Interviewer: The target is a carboxypeptidase from Aphanomyces, possibly just one domain of it: MLRLRVVAAVGLTAFFAASSPPEDHQIHSLPGYNDSAPINFKQYAGRLALPLAGQELFYWLVESQHDPANDPIVLWLNGGPGCSSLGGFFTELGPFVVQSDLTVKHNKYAWNRHANMVFLEAPAGVGFSRPLLHAADYNDNTTAANTHEFLRVFFDTYSTYQGRPFYIAGESYAGRC

The starting design is a 72-residue minibinder: RRRVRVSVFSDDDDDDGPLRFVFSDDDDDDDDILAIDLESTENLTIEVFESPDSTEVNFSVGGRSFFLIQFR

In silico complex, binder last:
Amino acid sequence: MLRLRVVAAVGLTAFFAASSPPEDHQIHSLPGYNDSAPINFKQYAGRLALPLAGQELFYWLVESQHDPANDPIVLWLNGGPGCSSLGGFFTELGPFVVQSDLTVKHNKYAWNRHANMVFLEAPAGVGFSRPLLHAADYNDNTTAANTHEFLRVFFDTYSTYQGRPFYIAGESYAGRC
Amino acid sequence: RRRVRVSVFSDDDDDDGPLRFVFSDDDDDDDDILAIDLESTENLTIEVFESPDSTEVNFSVGGRSFFLIQFR
Repeated sequence: MLRLRVVAAVGLTAFFAASSPPEDHQIHSLPGYNDSAPINFKQYAGRLALPLAGQELFYWLVESQHDPANDPIVLWLNGGPGCSSLGGFFTELGPFVVQSDLTVKHNKYAWNRHANMVFLEAPAGVGFSRPLLHAADYNDNTTAANTHEFLRVFFDTYSTYQGRPFYIAGESYAGRC
Repeated sequence: RRRVRVSVFSDDDDDDGPLRFVFSDDDDDDDDILAIDLESTENLTIEVFESPDSTEVNFSVGGRSFFLIQFR
């Protein structure tokens, strides 16, 4: 006698993962910070994997000191191939300025006073971004395509920035790191 | 049509002025505003290049040149 089994079909629900910041990328303190003013903005730094390019690019996100929920978002790119955007971050327009005694202080001319700022190390092999490629593999078309993939992955990861006014900024003809 | 206005705030508190880039639509009162803080506005120059897909603002201050691009 064959026993009839009723097998309940467990429906697989399509689940869109909620896009929230990676918790292991959040920076809660900055070693060497030596200023009376507290750090009043959230920071995130890490690598995002680019599945099409097969690369991992390092970024540093600093939220606006004004209104991070509604302020625009800006991608900062240091000029020149092989230049780290962390140079601009710590010496020019980021929230901190490195002092001669190697401590850091608040930058009152920081561009994240009024905007959310993303500093990207590109192309791969610059700073903390990986891997280092053969020299023949670097060109403007590939760099542009990989930056575009970074932005897709970034906005998927940080979905609250979708639909914000978005800007790309940099220093023209920087030439030198 | 999108217009771009740029203003420099006066130094009423010893901050050298931030630049406000105001991107306006003709049919909308909601402007996109980006404010950038600068140590100085000495020798400030500004150029705007409009295209169907983007607005590019090139500005120079203190012998340094910058670009700012908003995509449509």

How does it sit?

Designer: The complexes here are modeled, so structures and binding outcomes alike are predictions, not measurements. The binder's sixth strand runs along target residues Tyr167 to Ser172, with backbone hydrogen bonds from Ser65, Phe67 and Ile69. On that strand, Arg64 forms salt bridges with target Glu92 and Glu171, and Phe66 lies against target Trp76, Trp111 and Glu171. The binder's third strand covers the target loop spanning Tyr109 to His114.

Interviewer: What happens with Asp15→Gly and Phe66→His in the binder?

Designer: Predicted affinity decreases sharply, and the complex cannot be placed reliably. Asp15 only grazes target Lys108 in the starting design, while Phe66 meets two tryptophans. A more polar ring may suit them poorly, or glycine may loosen the binder's second strand.

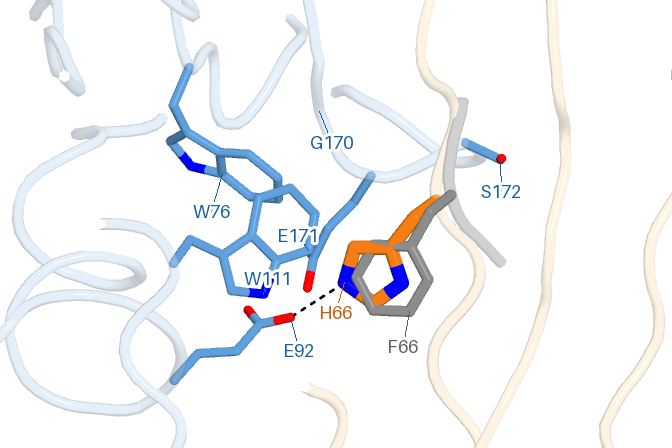
Phe66→His near target Trp76, Trp111 and Glu171, with the old side chain gray, the new one orange and target residues blue. Only one of the repeated predictions is pictured each time, with dashes for its possible hydrogen bonds; the text goes by what most predictions agree on, which may be fewer bonds.

Interviewer: How about Leu38→Val, Ser65→Thr, Phe66→Leu and Phe67→Tyr?

Designer: This mutant ranks far lower, again without a trustworthy pose. Three changes fall in the strand that pairs with the target, including both phenylalanines that rest on it. There are no dependable new contacts to single out a cause.

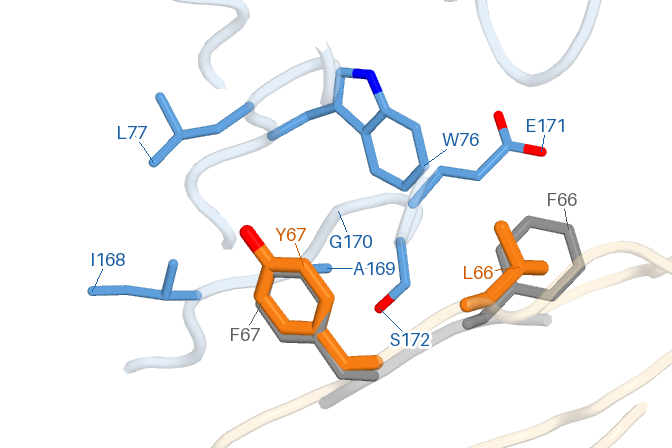
Phe66→Leu and Phe67→Tyr beside target Trp76 and Ile168 to Ser172.

Interviewer: And Ala35→Leu with Glu39→Tyr?

Designer: The calculation disfavors it. The larger side chains keep the same target partners, His114 and Tyr109. Despite small gains along the sixth strand, binder Phe23 leaves target Tyr167, Phe66 leaves Trp111, and Asp37 loses its hydrogen bond to His114. The extra bulk may shift the fit.

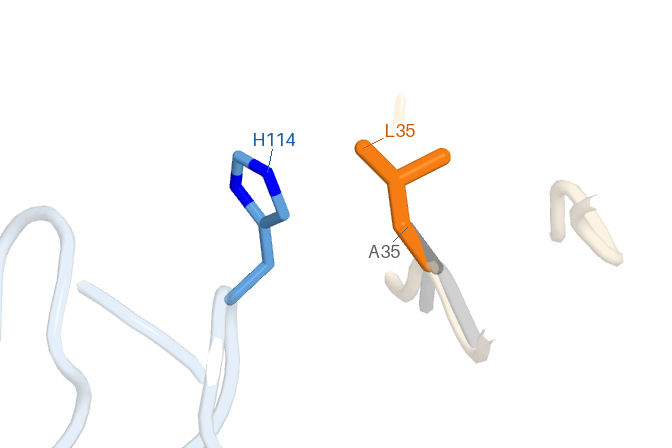
Ala35→Leu next to target His114.

Interviewer: What about Asp15→Asn and Leu38→Phe?

Designer: It is far inferior by the score. Phe38 reaches target Trp111, where leucine only skims Tyr109, but Asn15 has no lasting contact. Binder Arg20 comes near target Arg113, a potentially repulsive pairing, and contacts with target Tyr167, Pro165 and His114 are lost. The starting design remains the incumbent, the best so far.

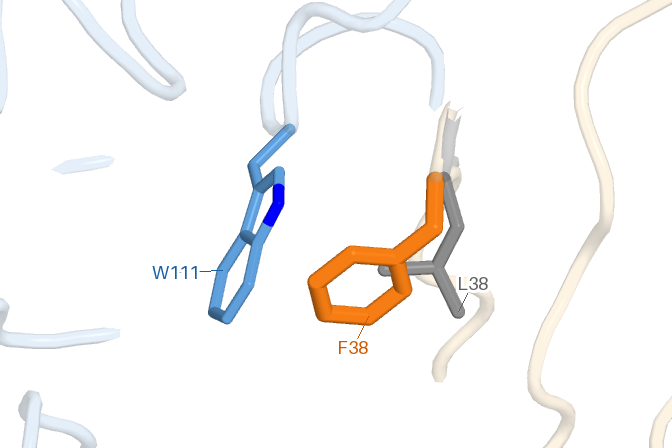
Leu38→Phe beside target Trp111.

Interviewer: Suppose we take Pro18→Tyr, Asp37→Ala, Glu39→Pro and Ser65→Thr.

Designer: Predicted affinity increases, and all four carry forward. Ala37 gives up a salt bridge with target Arg113 and a hydrogen bond to His114, yet keeps Tyr109 and the backbone bond to Trp111. Pro39 stays on target Tyr109, Thr65 adds packing against Ser172, and Tyr18 finds no consistent partner. No change can claim the gain alone, but that salt bridge appears dispensable.

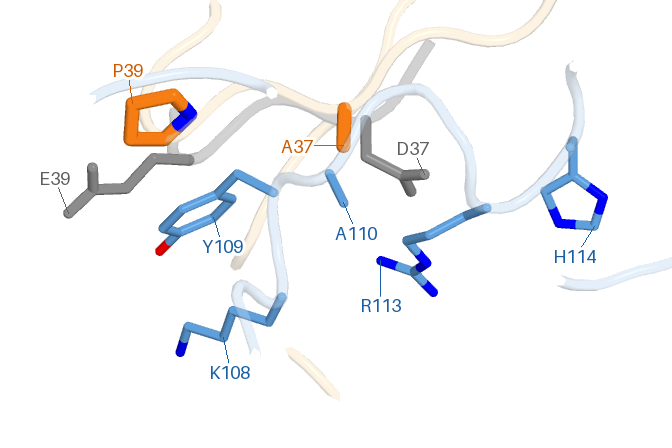
Asp37→Ala and Glu39→Pro near target Tyr109, Arg113 and His114.

Interviewer: From there, Asp16→Val, Asp32→Met, Phe66→Asn and Phe67→Ser?

Designer: The mutant ranks well below the incumbent. Asn66 hardly reaches target Trp76, and Ser67 keeps its backbone bond to Gly170 but sheds the packing around it. Val16 trades polar bonds for packing on target Lys108 and Tyr109, while Met32 stays on Pro165. Binder Phe71 also loses its hold on target Phe166. Stripping both rings probably leaves the paired strand poorly supported.

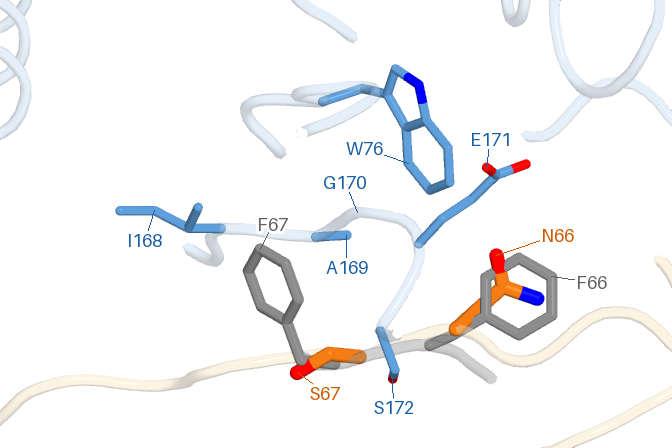
Phe66→Asn and Phe67→Ser near target Trp76 and Ile168 to Glu171.

Interviewer: What do Ala37→Val and Phe66→His do?

Designer: Predicted affinity decreases. His66 contacts both target tryptophans and hydrogen-bonds to Glu92. However, Val37, though it touches target Arg113, loses the backbone bond to Trp111, and binder Phe71 comes away from target Phe166. The new contacts may not repay those lost backbone bonds.

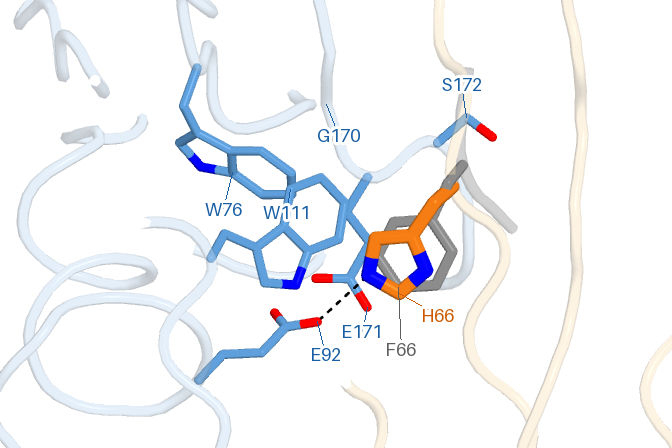
Phe66→His among target Trp76, Glu92, Trp111 and Glu171.

Interviewer: How do Asp16→Ile and Ile36→Leu fare?

Designer: The calculation favors them, making this the new incumbent. Asp16 has a salt bridge to target Lys108 and a hydrogen bond to Tyr109; isoleucine simply packs against both. Leu36 stays on target Trp111, and binder Asp14 gains a salt bridge with target Arg113. Lysine's hydrocarbon stem and tyrosine's ring may welcome a nonpolar neighbor, although neither change is tested alone.

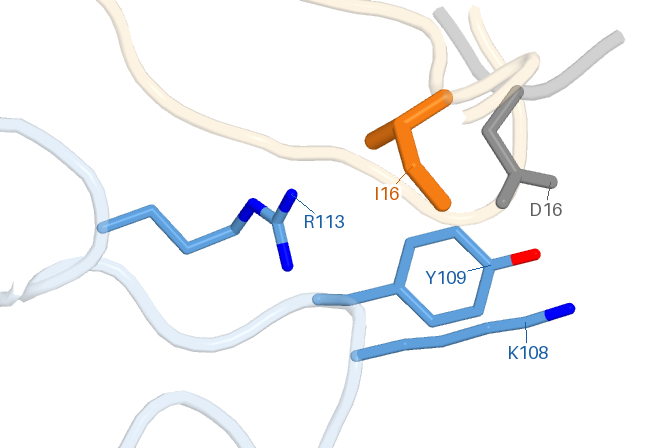
Asp16→Ile near target Lys108, Tyr109 and Arg113, with the old binder overlaid on the new pose.

Interviewer: Consider Tyr18→Ser, Ala37→Leu, Arg64→Met and Gln70→Leu.

Designer: That combination is strongly disfavored by the calculation. In the incumbent, Tyr18 now hydrogen-bonds to target Arg113 and rests on His114; serine does neither. Met64 forfeits the salt bridges to both target glutamates. Leu37 adds contact with target Arg113 and Leu70 keeps Tyr167, so the losses at 18 and 64 are the likelier causes.

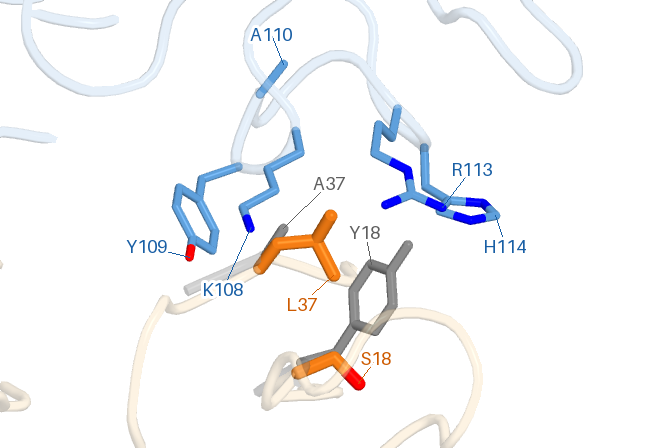
Ala37→Leu and Tyr18→Ser near target Tyr109, Arg113 and His114.

Interviewer: And Phe67→Ile with Gln70→Arg?

Designer: It ranks about level, so the incumbent stays. Ile67 keeps the backbone bond to target Gly170, while its side chain moves from Ile168, Ala169 and Gly170 to Met1 and Leu4. Arg70 still lies on target Tyr167. Position 67 apparently can do without a ring.

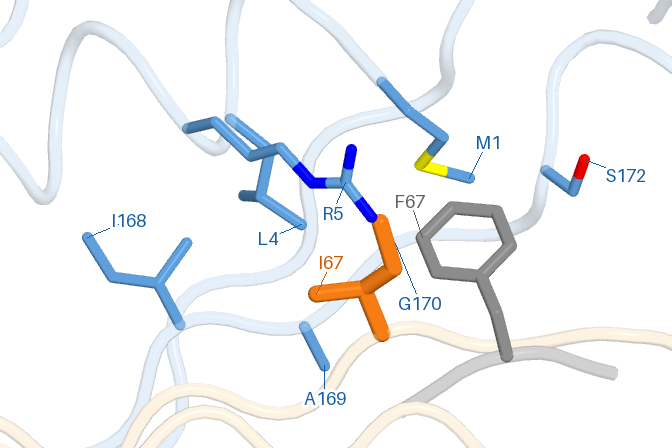
Phe67→Ile near target Met1, Leu4, Ile168 and Gly170.

Interviewer: What comes of Arg64→Pro and Leu68→Phe?

Designer: A large decrease in predicted affinity. Pro64 touches target Glu171 but makes no salt bridges, and proline lacks the backbone NH useful in a strand. Phe68 adds target Ala169 to its Tyr167 contact, yet binder Leu34, Phe67 and Phe71 lose interactions with target Val74, Ile168 and Phe166. Either change could be disturbing the strand's fit.

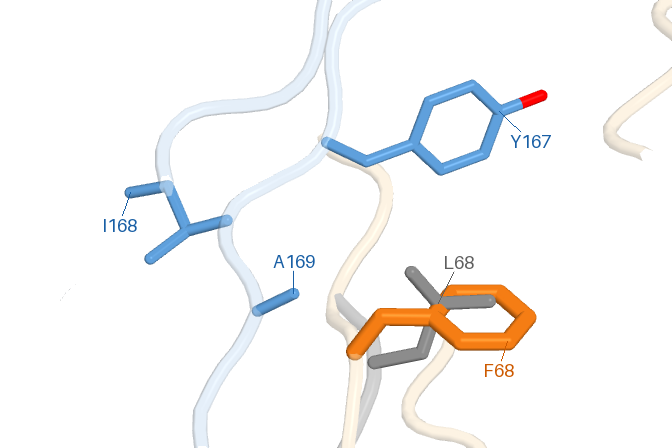
Leu68→Phe beside target Tyr167, Ile168 and Ala169.

Interviewer: What about Arg64→His and Thr65→His?

Designer: Predicted affinity is essentially unchanged, and neither is kept. His64 replaces the salt bridges with a hydrogen bond and packing on target Glu171. His65 retains the backbone bond to target Ser172, though binder Phe71 loses its bond to Phe166. Set beside methionine and proline, this suggests a polar partner for the glutamate may be enough at 64.

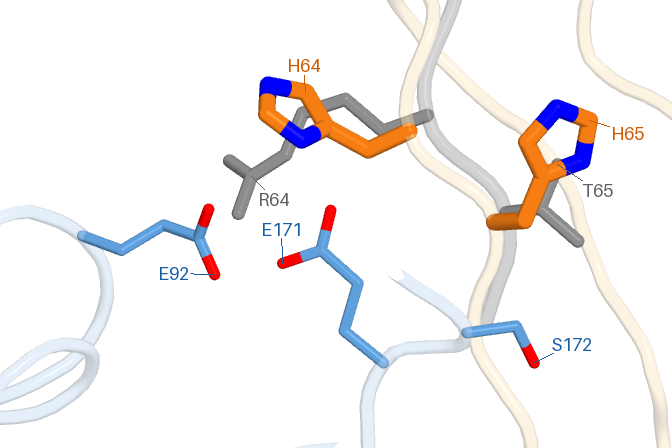
Arg64→His and Thr65→His near target Glu92, Glu171 and Ser172.

Interviewer: How does Leu38→Phe do with Gln70→Lys?

Designer: This mutant is superior by the score and becomes the incumbent. Phe38 again reaches target Trp111, while Lys70 lies on Tyr167 as glutamine does. Contact between aromatic rings is a plausible benefit. The same Phe38 appears in a much lower-ranking mutant alongside Asn15, so either its value depends on context or losing Asp15 is costly.

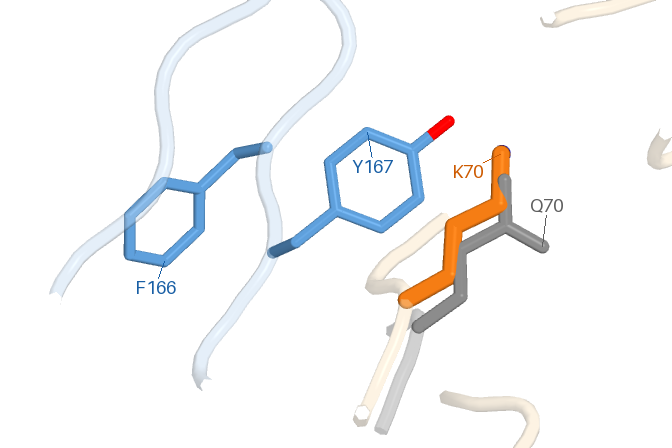
Gln70→Lys beside target Phe166 and Tyr167.

Interviewer: And Thr65→Ile with Ile69→Tyr?

Designer: It ranks much lower. Both positions keep their backbone bonds, to target Ser172 and Ile168, so local contacts don't explain the drop. Farther away, binder Phe59 gains target Trp111 as Phe38 loses it, and the Asp14 salt bridge to target Arg113 disappears, hinting at a wider shift.

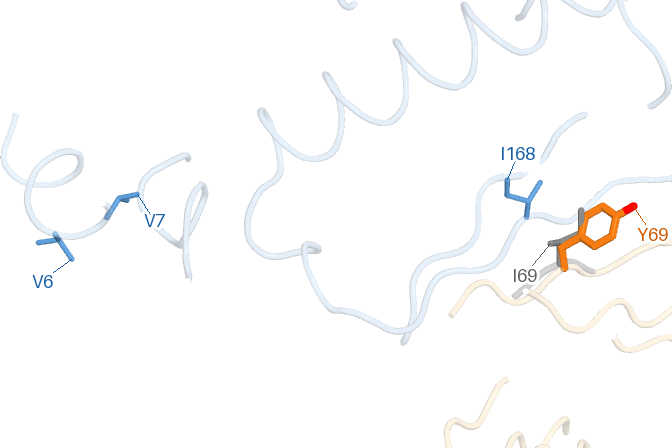
Ile69→Tyr near target Val6, Val7 and Ile168.

Interviewer: Take Leu34→Lys, Ala37→Val, Lys70→Tyr and Phe71→Ser.

Designer: Predicted affinity decreases steeply. Lys34 leaves target Val74 and Tyr167 for His114, and Val37 loses its hold on the target loop. Tyr70 keeps target Tyr167, but Ser71 only brushes Phe166, where phenylalanine makes a backbone bond and also packs against Val7 and Ile168. Losing two hydrophobic anchors probably outweighs the scattered new contacts.

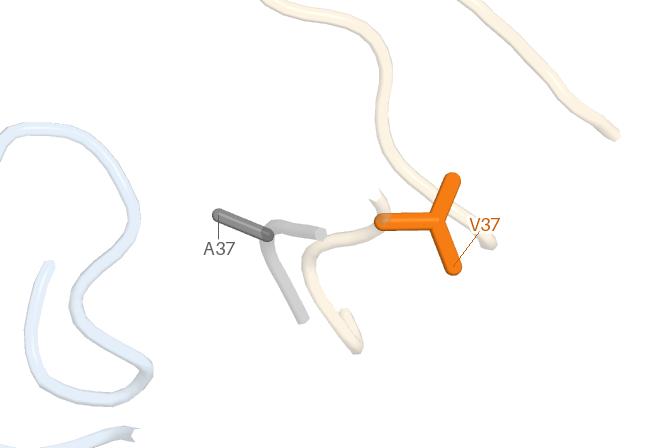
Ala37→Val with the old binder overlaid on the new pose, and no target residue near enough to be drawn.

Interviewer: What happens with Glu56→Val, Thr65→Ser, Phe67→Thr and Phe71→Leu?

Designer: The calculation has no real preference, so the incumbent stands. Ser65, Thr67 and Leu71 all preserve their backbone bonds. Thr67 loses packing but hydrogen-bonds to target Ser172, and Leu71 still rests on Phe166. Position 56 has no regular target contact either way. Smaller side chains seem tolerable here while the strand pairing holds.

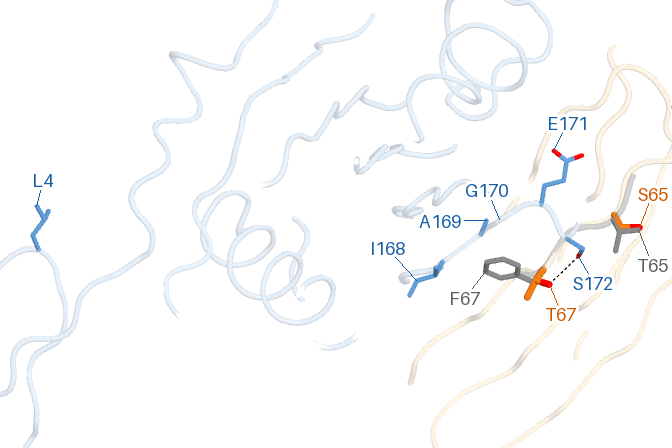
Phe67→Thr and Thr65→Ser beside target Gly170, Glu171 and Ser172.

Interviewer: And Ile33→Thr, Leu34→Arg, Asn58→Ile and Phe71→Asp?

Designer: It is inferior by the score. Arg34 forms a salt bridge with the target's Asp71 and touches Pro72 and His114, but abandons Val74 and Tyr167. The binder's own Asp71 scarcely meets target Phe166. Thr33 settles on target Tyr167, and position 58 stays out of contact. Again, charged or polar residues seem poor substitutes on these hydrophobic patches.

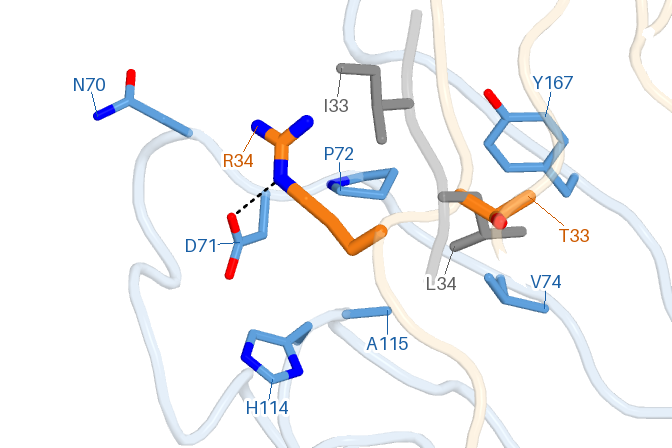
Leu34→Arg and Ile33→Thr near target Asp71, Pro72, Val74, His114 and Tyr167.

Interviewer: Which design is best overall?

Designer: The incumbent carrying Asp16→Ile, Pro18→Tyr, Ile36→Leu, Asp37→Ala, Leu38→Phe, Glu39→Pro, Ser65→Thr and Gln70→Lys. It ranks far higher than the start, and its interface is predicted with confidence.

Its sequence is: RRRVRVSVFSDDDDDIGYLRFVFSDDDDDDDDILALAFPSTENLTIEVFESPDSTEVNFSVGGRTFFLIKFR

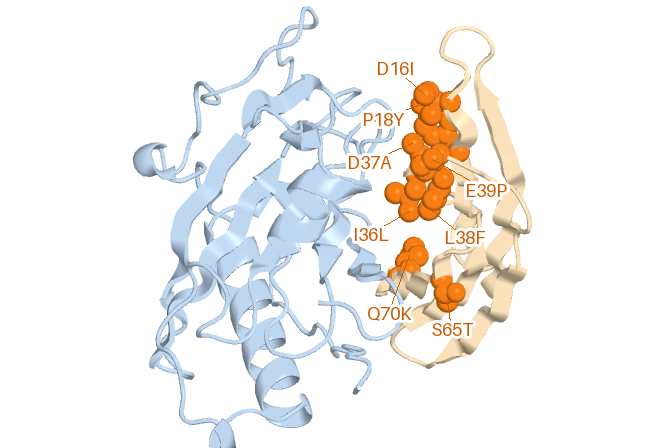
The whole final complex, with the target pale blue, the binder pale orange and side chains that differ from the start as orange spheres.

Interviewer: So what does this target want from a binder?

Designer: The predictions favor a strand paired with target Phe166 to Ser172 through backbone bonds at binder positions 65, 67, 69 and 71. They favor phenylalanine at 66, by the target tryptophans, and a hydrogen-bond donor such as arginine or histidine at 64, facing Glu171. Hydrophobic side chains suit 34, against target Val74 and Tyr167, and 71, against Phe166. Positions 65, 67 and 70 accept more variety.

Along target Lys108 to His114, the preferred design combines nonpolar Ile16, Leu36, Phe38 and Pro39 with a small Ala37, while Tyr18 and Asp14 engage target Arg113.

Since the changes always come in groups, these preferences are inferences. The calculations argue against replacing Phe66 or Asp15, putting methionine or proline at 64, placing larger hydrophobic residues at 37 or aromatic rings at 68 and 69, and making 34 and 71 polar.